The target is a UPF0033 domain-containing protein from Leptotrichiaceae.

Target sequence: MIKINCMGYNCPLPVIMLREKYPLIMSGKKILLVTDHNLAVQNIEYYCSLNNLEYKSEEVLKGVWEITVSK

Starting nanobody, numbered sequentially along the chain: QVQLVESGGGLVQAGGSLRLSCVVSGSISSNSLIGWYRQAPGKQRELVAAISSSDSFDYVDSVKGRFTISKDNAKKTVYLQMNSLKPEDTADYFCNLIDMIPDEPDVWGQGTQVTVSS

A model of the two together, with the target as the first chain:
Amino acid sequence: MIKINCMGYNCPLPVIMLREKYPLIMSGKKILLVTDHNLAVQNIEYYCSLNNLEYKSEEVLKGVWEITVSK
Amino acid sequence: QVQLVESGGGLVQAGGSLRLSCVVSGSISSNSLIGWYRQAPGKQRELVAAISSSDSFDYVDSVKGRFTISKDNAKKTVYLQMNSLKPEDTADYFCNLIDMIPDEPDVWGQGTQVTVSS
Repeated sequence: MIKINCMGYNCPLPVIMLREKYPLIMSGKKILLVTDHNLAVQNIEYYCSLNNLEYKSEEVLKGVWEITVSK
Repeated sequence: QVQLVESGGGLVQAGGSLRLSCVVSGSISSNSLIGWYRQAPGKQRELVAAISSSDSFDYVDSVKGRFTISKDNAKKTVYLQMNSLKPEDTADYFCNLIDMIPDEPDVWGQGTQVTVSS
């Protein structure tokens, strides 16, 4: 599982960092992205829906989300 | 067809400033983002800053507080104001049209060289 640490980053950086891993996702790798921006979670979920990627978002601490992404 | 043209690079002393411009021609979707990337010799191209159609923006940690991204929609131009330049900022700088649908090829400009002398 590949971890992307997006703590402290505002939109649109988190979704861009995820998009940069798209070839790895399509090769079967799983991504764990961490963010403290609620709007970044929404943008990533939209990106995943547009690209038919599976995702699960979880608020693991107050104000901190983990998003797992796979093909 | 979309084209991107960078300009504004040059040679500058450490502590100096430059403003890069990225002129966008053609039609872009509301889902597209414009990013500034840089590539130093022998290194991989890296993201520097990005801005969305809704004017959300951010920077990588190494340039935060020194670089400012902005846009002028009337001129179809995205700017990167670079202040307090350091020798480690030396690179080719590229603007990139980032589409949220990865099946589309990325659109890149030709780049503009920034050289910061000590």

All structures and binding effects described here are predicted by computation, and none is measured in a laboratory.

## Candidate 1: positions 50 and 102

What does A50S/P102I do to the starting nanobody? It is predicted to impair binding severely. Before the change, the binder's Ala50 in CDR2 grazes target Pro12, Leu13 and Ile16, while Pro102 in CDR3 rests against target Tyr22, Tyr47 and Asn51. The candidate has no reliable placement on the target. Losing proline may loosen CDR3, but either mutation could be responsible.

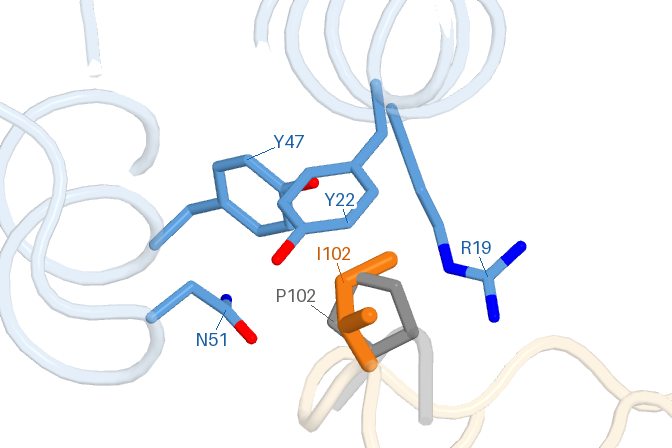
P102I near target Tyr22, Tyr47 and Asn51, with the old side chain gray, the new one orange and target residues blue. Each close-up shows one of several predicted models, with close polar atoms joined by dashes; some don't hold up in repeat predictions, and the text doesn't count them.

## Candidate 2: positions 51, 57 and 98

How does I51V/F57I/I98P compare with the starting design? It ranks far worse, with no trustworthy pose. Originally, the binder's Ile51 only brushes target Pro12, the Phe57 backbone hydrogen-bonds to target Asn10 and Cys11, and Ile98 lies against target Ile16 and Arg19. Proline removes a backbone hydrogen-bond donor and could distort CDR3, though its effect cannot be separated from the CDR2 mutations.

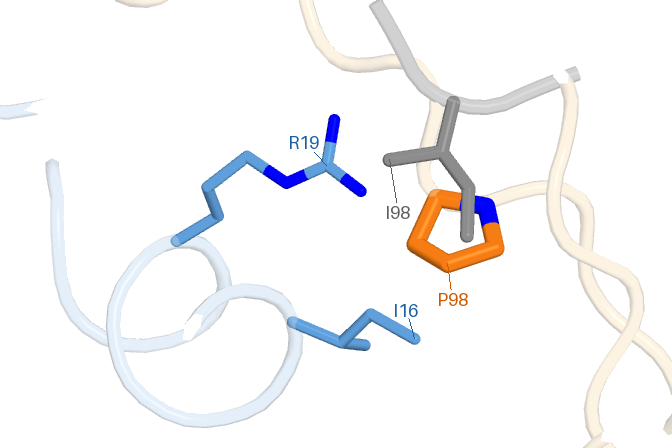
I98P beside target Ile16 and Arg19.

## Candidate 3: positions 33, 58 and 99

Next comes L33N/D58P/D99G: what happens? The candidate is much less likely to bind, by the model, and its position is uncertain. In the starting binder, Leu33 in CDR1 covers target Pro12 and Ile16, and the Asp99 backbone hydrogen-bonds to target Arg19. Binder Asp58 nestles against target Tyr9, Asn10 and Leu13, hydrogen-bonding to the Asn10 backbone. Proline cannot supply that side-chain bond, and asparagine is less hydrophobic than leucine, so several losses may combine.

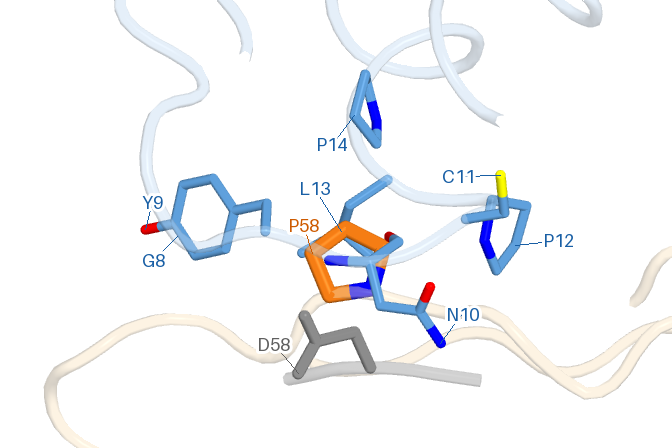
D58P laid onto the earlier design's pose, near target Tyr9, Asn10 and Leu13.

## Candidate 4: positions 58, 102 and 106

What follows from D58G/P102R/D106G? Predicted binding diminishes, and the starting design stays ahead. The binder's Gly58 loses the hydrogen bond to target Asn10, Arg102 merely skims the target where proline packed, and Gly106 gives up the salt bridge to target Arg19. Binder Asp103 and Glu104 gain hydrogen bonds to target Tyr22 and Arg19, respectively, but these apparently do not compensate.

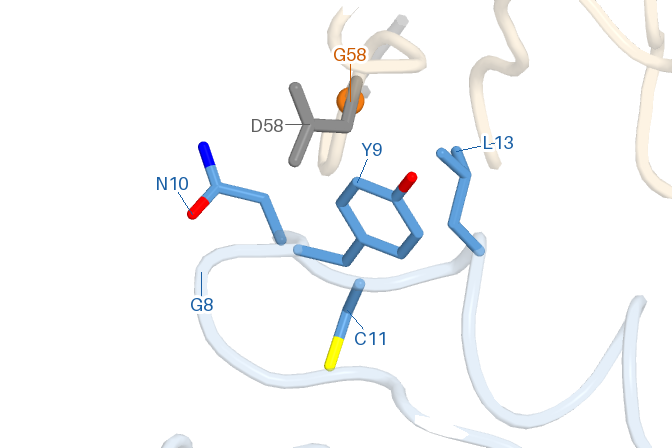
D58G near target Tyr9, Asn10 and Leu13.

## Candidate 5: positions 31 and 50

Does N31T/A50S help or hurt? It ranks worse than the starting design. The binder's Asn31 in CDR1 grazed target Tyr46, whereas Thr31 meets target Leu50. Binder Ser50 presses on target Pro12 and hydrogen-bonds to the Cys11 backbone. However, the pose shifts: binder Leu33 leaves target Ile16, and binder Ser56 and Phe57 lose their packing and backbone bond, respectively, with target Cys11. The new contacts seem to cost more than they return.

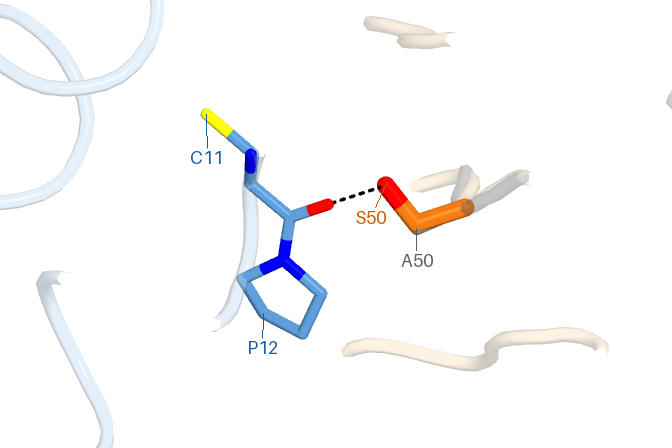
A50S near target Cys11 and Pro12, with the old binder laid onto the new pose.

## Candidate 6: positions 52, 98 and 106

How does the starting design respond to S52D/I98W/D106E? The combination is predicted to improve binding and becomes the best design so far.

The binder's Trp98 keeps isoleucine's contacts with target Ile16 and Arg19 and extends to Val15 and Tyr47; its broad ring plausibly suits this largely hydrophobic helical surface. Binder Asp52 packs against target Pro12, which serine only grazed, and Glu106 preserves the salt bridge to target Arg19. Elsewhere, binder Asn31 gains a hydrogen bond to target Tyr46 and Ala50 settles on target Pro12, while binder Asp61 and Asp99 lose contacts with target Tyr9 and Arg19. No mutation can be credited individually, and all three carry forward.

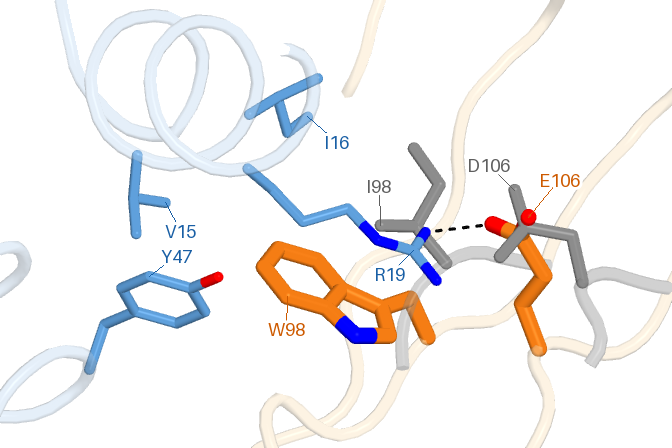
I98W and D106E with target Val15, Ile16, Arg19 and Tyr47.

## Candidate 7: position 56

What is the effect of adding S56A? Predicted binding is essentially unchanged, so the mutation is not kept. The binder's Ala56 sits against target Cys11 just as serine did, suggesting that the hydroxyl contributes little at this CDR2 position.

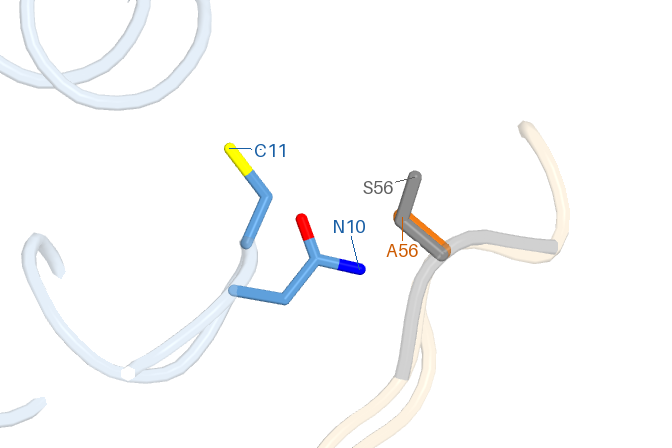
S56A beside target Asn10 and Cys11.

## Candidate 8: positions 58 and 100

Where does D58S/M100Y rank against the best design so far? It ranks far worse. The binder's Ser58 retains the hydrogen bond to target Asn10 but no longer reaches Tyr9. In CDR3, Tyr100 keeps methionine's contacts with target Val15 and Tyr46, adds Tyr47 and Leu50, and bonds through its backbone to Asn51. Binder Asn31, meanwhile, stops packing against target Tyr46. Losing aspartate or accommodating the ring may be costly; the contacts alone do not explain so large a drop.

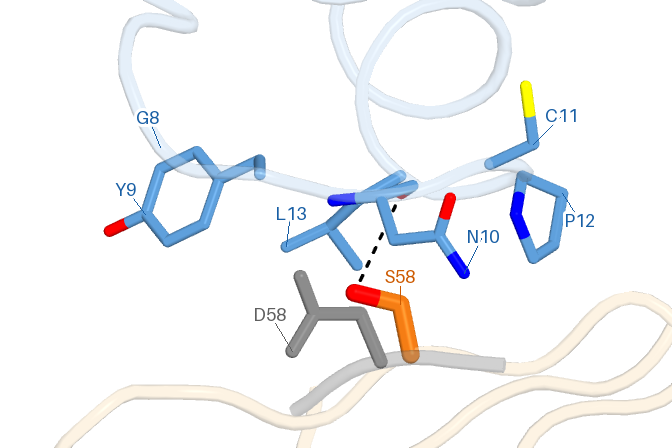
D58S near target Tyr9, Asn10 and Leu13.

## Candidate 9: position 33

What does L33Y do? The candidate is about as likely to bind, by the model, and leucine stays. The binder's Tyr33 still covers target Pro12 but trades Ile16 for Val15. Binder framework residues Tyr37, Leu47 and Asp61 gain contacts with target Glu20, Ile16 and Tyr9, respectively, while binder Asn31 and Ala50 lose theirs with target Tyr46 and Pro12. Gains and losses appear to cancel.

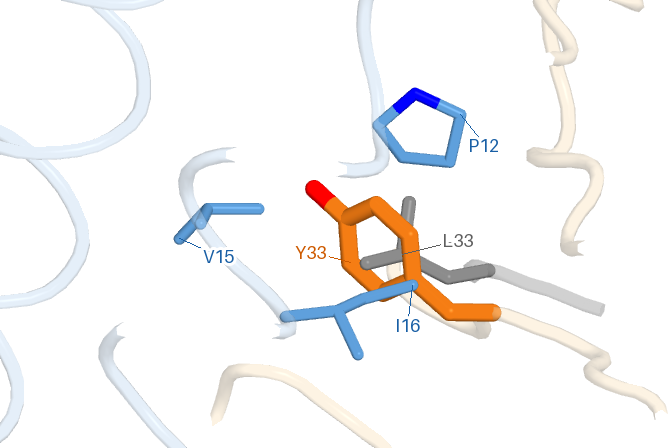
L33Y with target Pro12, Val15 and Ile16.

## Candidate 10: positions 56 and 101

How does S56N/I101R fare? It is predicted to boost binding, and both mutations join the best design so far. The binder's Asn56 keeps serine's contact with target Cys11. In CDR3, Arg101 just brushes target Leu50, where isoleucine had no consistent contact. A charged side chain may suit a mostly exposed position better than a hydrophobic one, but these small contact changes do not explain the gain.

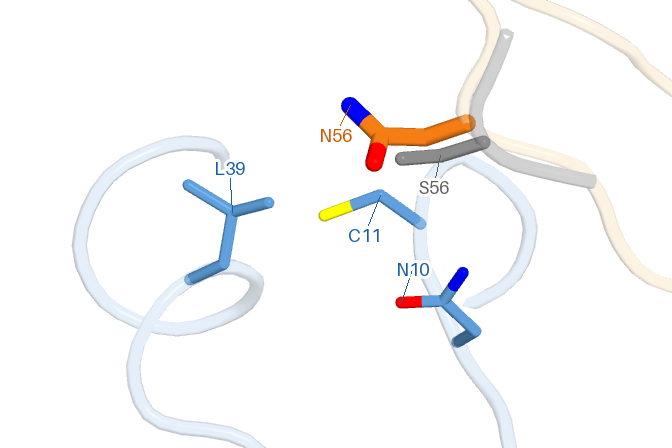
S56N near target Asn10, Cys11 and Leu39.

## Candidate 11: positions 33, 50 and 102

What happens with L33E/A50I/P102N? Predicted binding is greatly impaired. The binder's Glu33 keeps target Pro12 but loses Ile16, while the larger Ile50 spreads from target Pro12 to Leu13 and Ile16. Binder Asn102 adds hydrogen bonds to target Tyr47 and Asn51, where proline packed against Asn51. Yet binder Leu47 loses target Leu13, Phe57 loses its backbone bond to target Asn10, and Asp58 loses target Tyr9. Crowding at position 50 might disturb the grip on this target loop, although nothing isolates it.

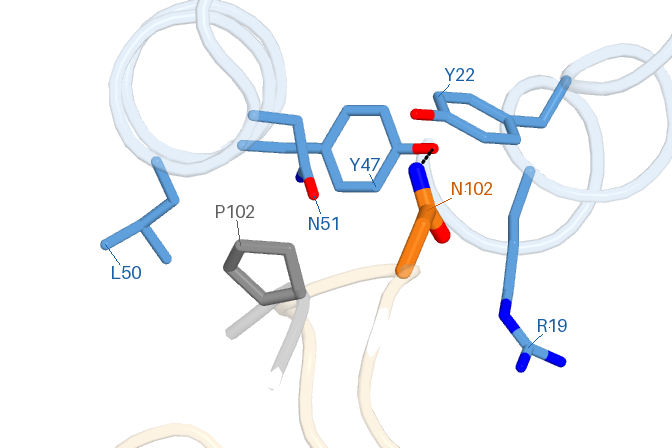
P102N near target Tyr22, Tyr47 and Asn51.

## Candidate 12: positions 33 and 51

Does L33R/I51L change the ranking? Hardly at all, and neither mutation is kept. The binder's Arg33 holds target Pro12 but gives up Ile16, and Leu51 grazes target Pro12 as isoleucine did. Binder Pro102 gains contact with target Leu50. Arginine's long hydrocarbon stem may partly stand in for leucine, so a charge at position 33 is not necessarily harmful.

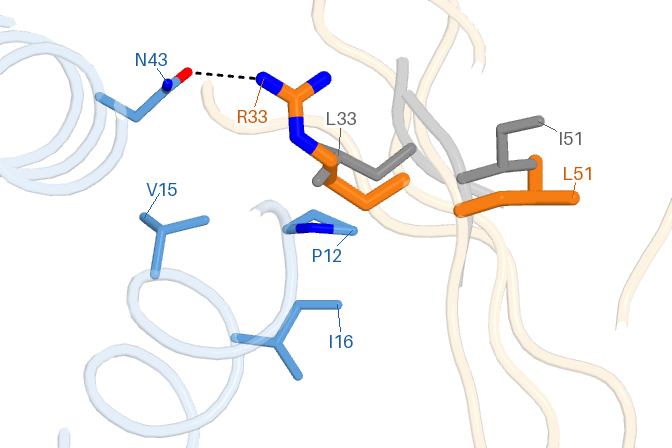
L33R and I51L near target Pro12, Val15 and Ile16.

## Candidate 13: positions 52 and 58

What comes of D52E/D58R? The candidate is far less likely to bind, by the model, which finds no dependable pose. The binder's Asp52 had rested on target Pro12, and Asp58 had fitted against target Tyr9, Asn10 and Leu13. Both replacements are longer, and arginine also reverses the charge, so either could spoil the fit of CDR2.

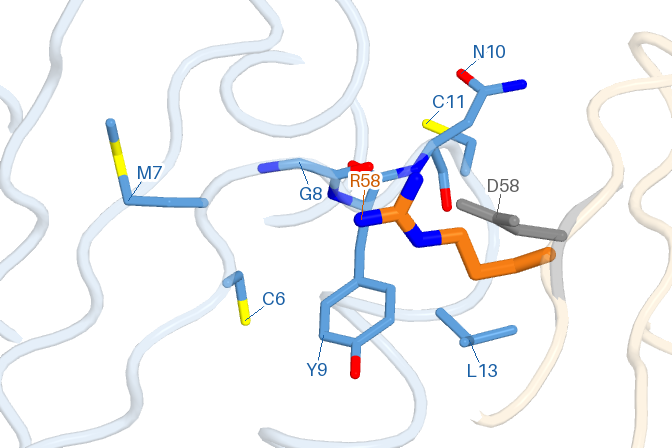
D58R laid onto the earlier design's pose, near target Tyr9, Asn10 and Leu13.

## Candidate 14: positions 52, 56 and 59

How does D52S/N56R/Y59R compare with the best design so far? It ranks worse. The binder's Ser52 still meets target Pro12, Arg56 extends beyond target Cys11 to Leu39, and Arg59 grazes target Tyr9 and Leu13 as tyrosine did. Binder Asp61 also gains packing and a backbone hydrogen bond with target Tyr9. These contacts do not account for the decline; making CDR2 more positive is one possible cause.

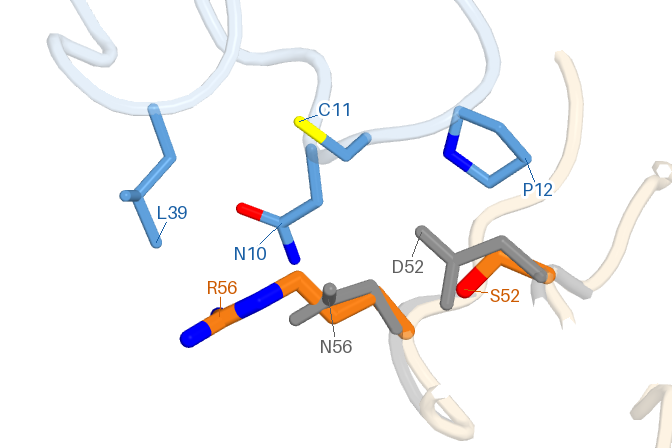
N56R and D52S with target Cys11, Pro12 and Leu39.

## Candidate 15: position 52

What does D52Y do on its own? It is predicted to diminish binding. The binder's Tyr52 keeps aspartate's contact with target Pro12 and adds Cys11. The extra contact brings no net benefit, which suggests that this spot prefers a compact side chain, a negative charge, or both.

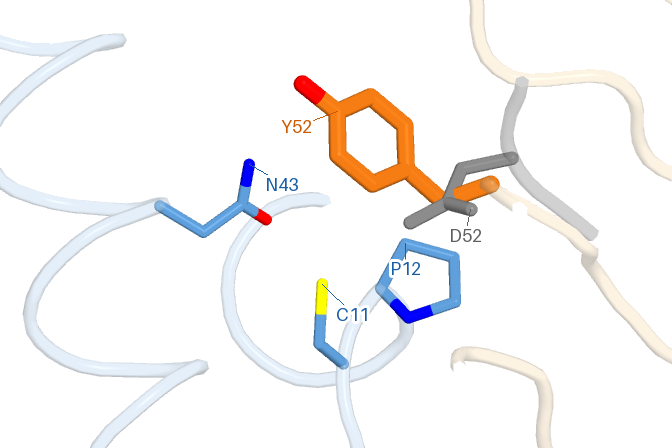
D52Y near target Cys11, Pro12 and Asn43.

## Candidate 16: position 56

And what about N56P? This mutation is predicted to impair binding sharply. The binder's Pro56 still touches target Cys11, and Pro102 gains target Leu50, but binder Phe57 loses its backbone hydrogen bond to target Asn10. Proline's ring probably restricts the backbone shape that CDR2 needs here, a constraint that serine, alanine and asparagine do not impose.

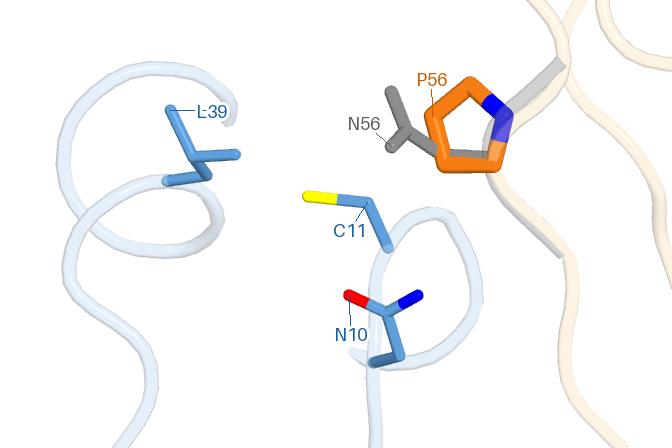
N56P near target Asn10, Cys11 and Leu39.

## Candidate 17: positions 59 and 101

Is Y59W/R101G more or less likely to bind? Less likely, by the model. Like tyrosine, the binder's Trp59 only skims target Tyr9 and Leu13, and Gly101 trades arginine's faint contact with target Leu50 for one with Asn51. The contacts say little about the result, though glycine could make CDR3 more flexible.

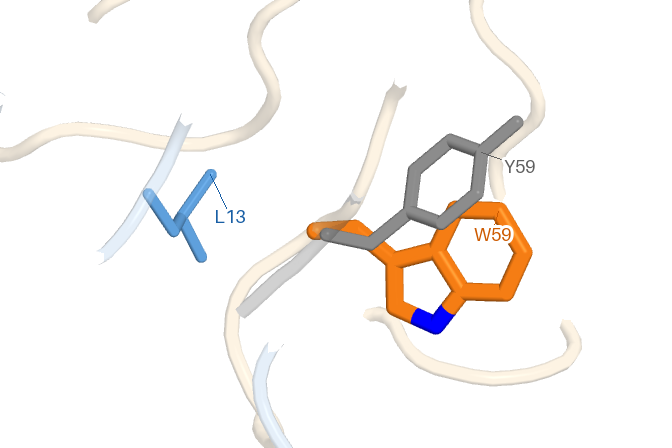
Y59W near target Leu13.

## Candidate 18: positions 58 and 59

What is the outcome of D58E/Y59D? The pair ranks far worse than the best design so far. The binder's Glu58 reproduces aspartate's packing and its hydrogen bond to target Asn10, while Asp59 loses only a glancing contact with target Tyr9. Binder Asp61 and Arg101 even gain packing with target Tyr9 and Leu50. The contacts leave the drop unexplained; strain from the longer acid, adjacent negative charges or loss of the tyrosine ring might contribute.

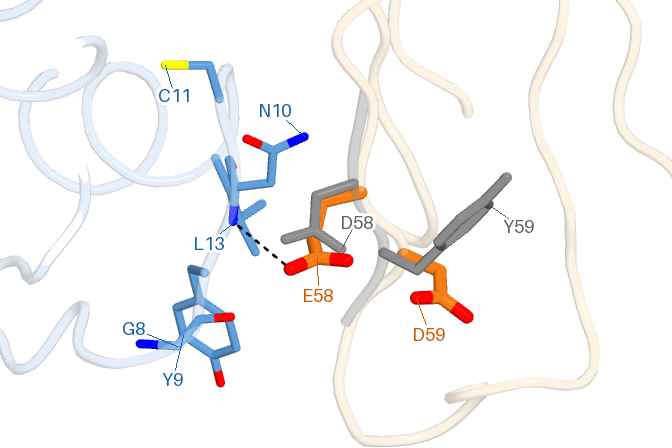
D58E and Y59D near target Tyr9, Asn10 and Leu13.

## Candidate 19: position 33

How does L33I affect the design? It is predicted to improve binding and is kept. The binder's Ile33 covers target Pro12 and Ile16, just as leucine did, so the contacts do not reveal why. Isoleucine branches closer to the backbone and may fit this hydrophobic patch more snugly or steady the local strand.

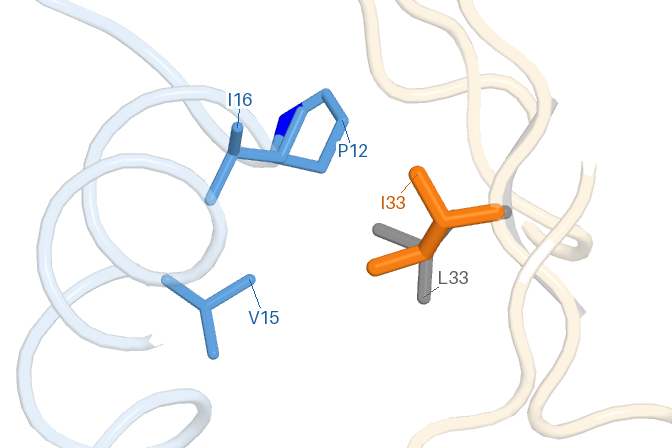
L33I with target Pro12, Val15 and Ile16.

## The resulting design

The best design overall carries L33I/S52D/S56N/I98W/I101R/D106E. It ranks far better than the starting nanobody, and its interface is predicted with confidence.

Final sequence: QVQLVESGGGLVQAGGSLRLSCVVSGSISSNSIIGWYRQAPGKQRELVAAIDSSDNFDYVDSVKGRFTISKDNAKKTVYLQMNSLKPEDTADYFCNLWDMRPDEPEVWGQGTQVTVSS

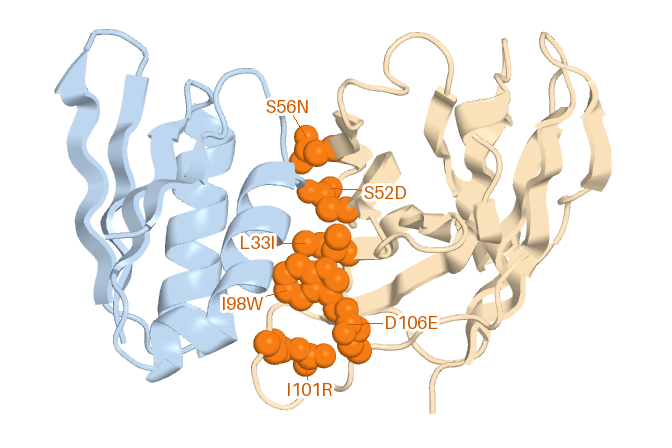
The whole final complex, with the target pale blue, the binder pale orange and the side chains that differ from the start as orange spheres.

## What this target wants

The predictions favor a CDR2 that follows the target's loop from Tyr9 to Pro12. The binder's Phe57 supplies backbone hydrogen bonds to target Asn10 and Cys11, and Asp58 bonds to the target's Asn10 backbone. Every candidate replacing Asp58 ranks worse, though each carries other mutations too. Compact side chains look preferable nearby in the binder: alanine at 50, aspartate at 52, and asparagine at 56, where serine and alanine are also tolerated.

On the target's helices, the predictions favor hydrophobic cover. Binder Ile33 meets target Pro12 and Ile16, framework Leu47 meets target Leu13 and Ile16, and Trp98 spans target Val15, Ile16, Arg19 and Tyr47. Binder Met100 and Pro102 line the target's helix from Tyr46 to Asn51. Polar partners complete the site: an acid at binder position 106 for target Arg19, binder Asn31 for target Tyr46, and binder Asp61 for target Tyr9.

In the binder, the predictions argue most directly against proline at 56 and tyrosine at 52. Combined mutations also suggest caution about replacing Ala50, Asp58, Tyr59 or Pro102. Added contacts alone are a poor guide, especially when they come at the expense of the backbone bonds to the target's loop.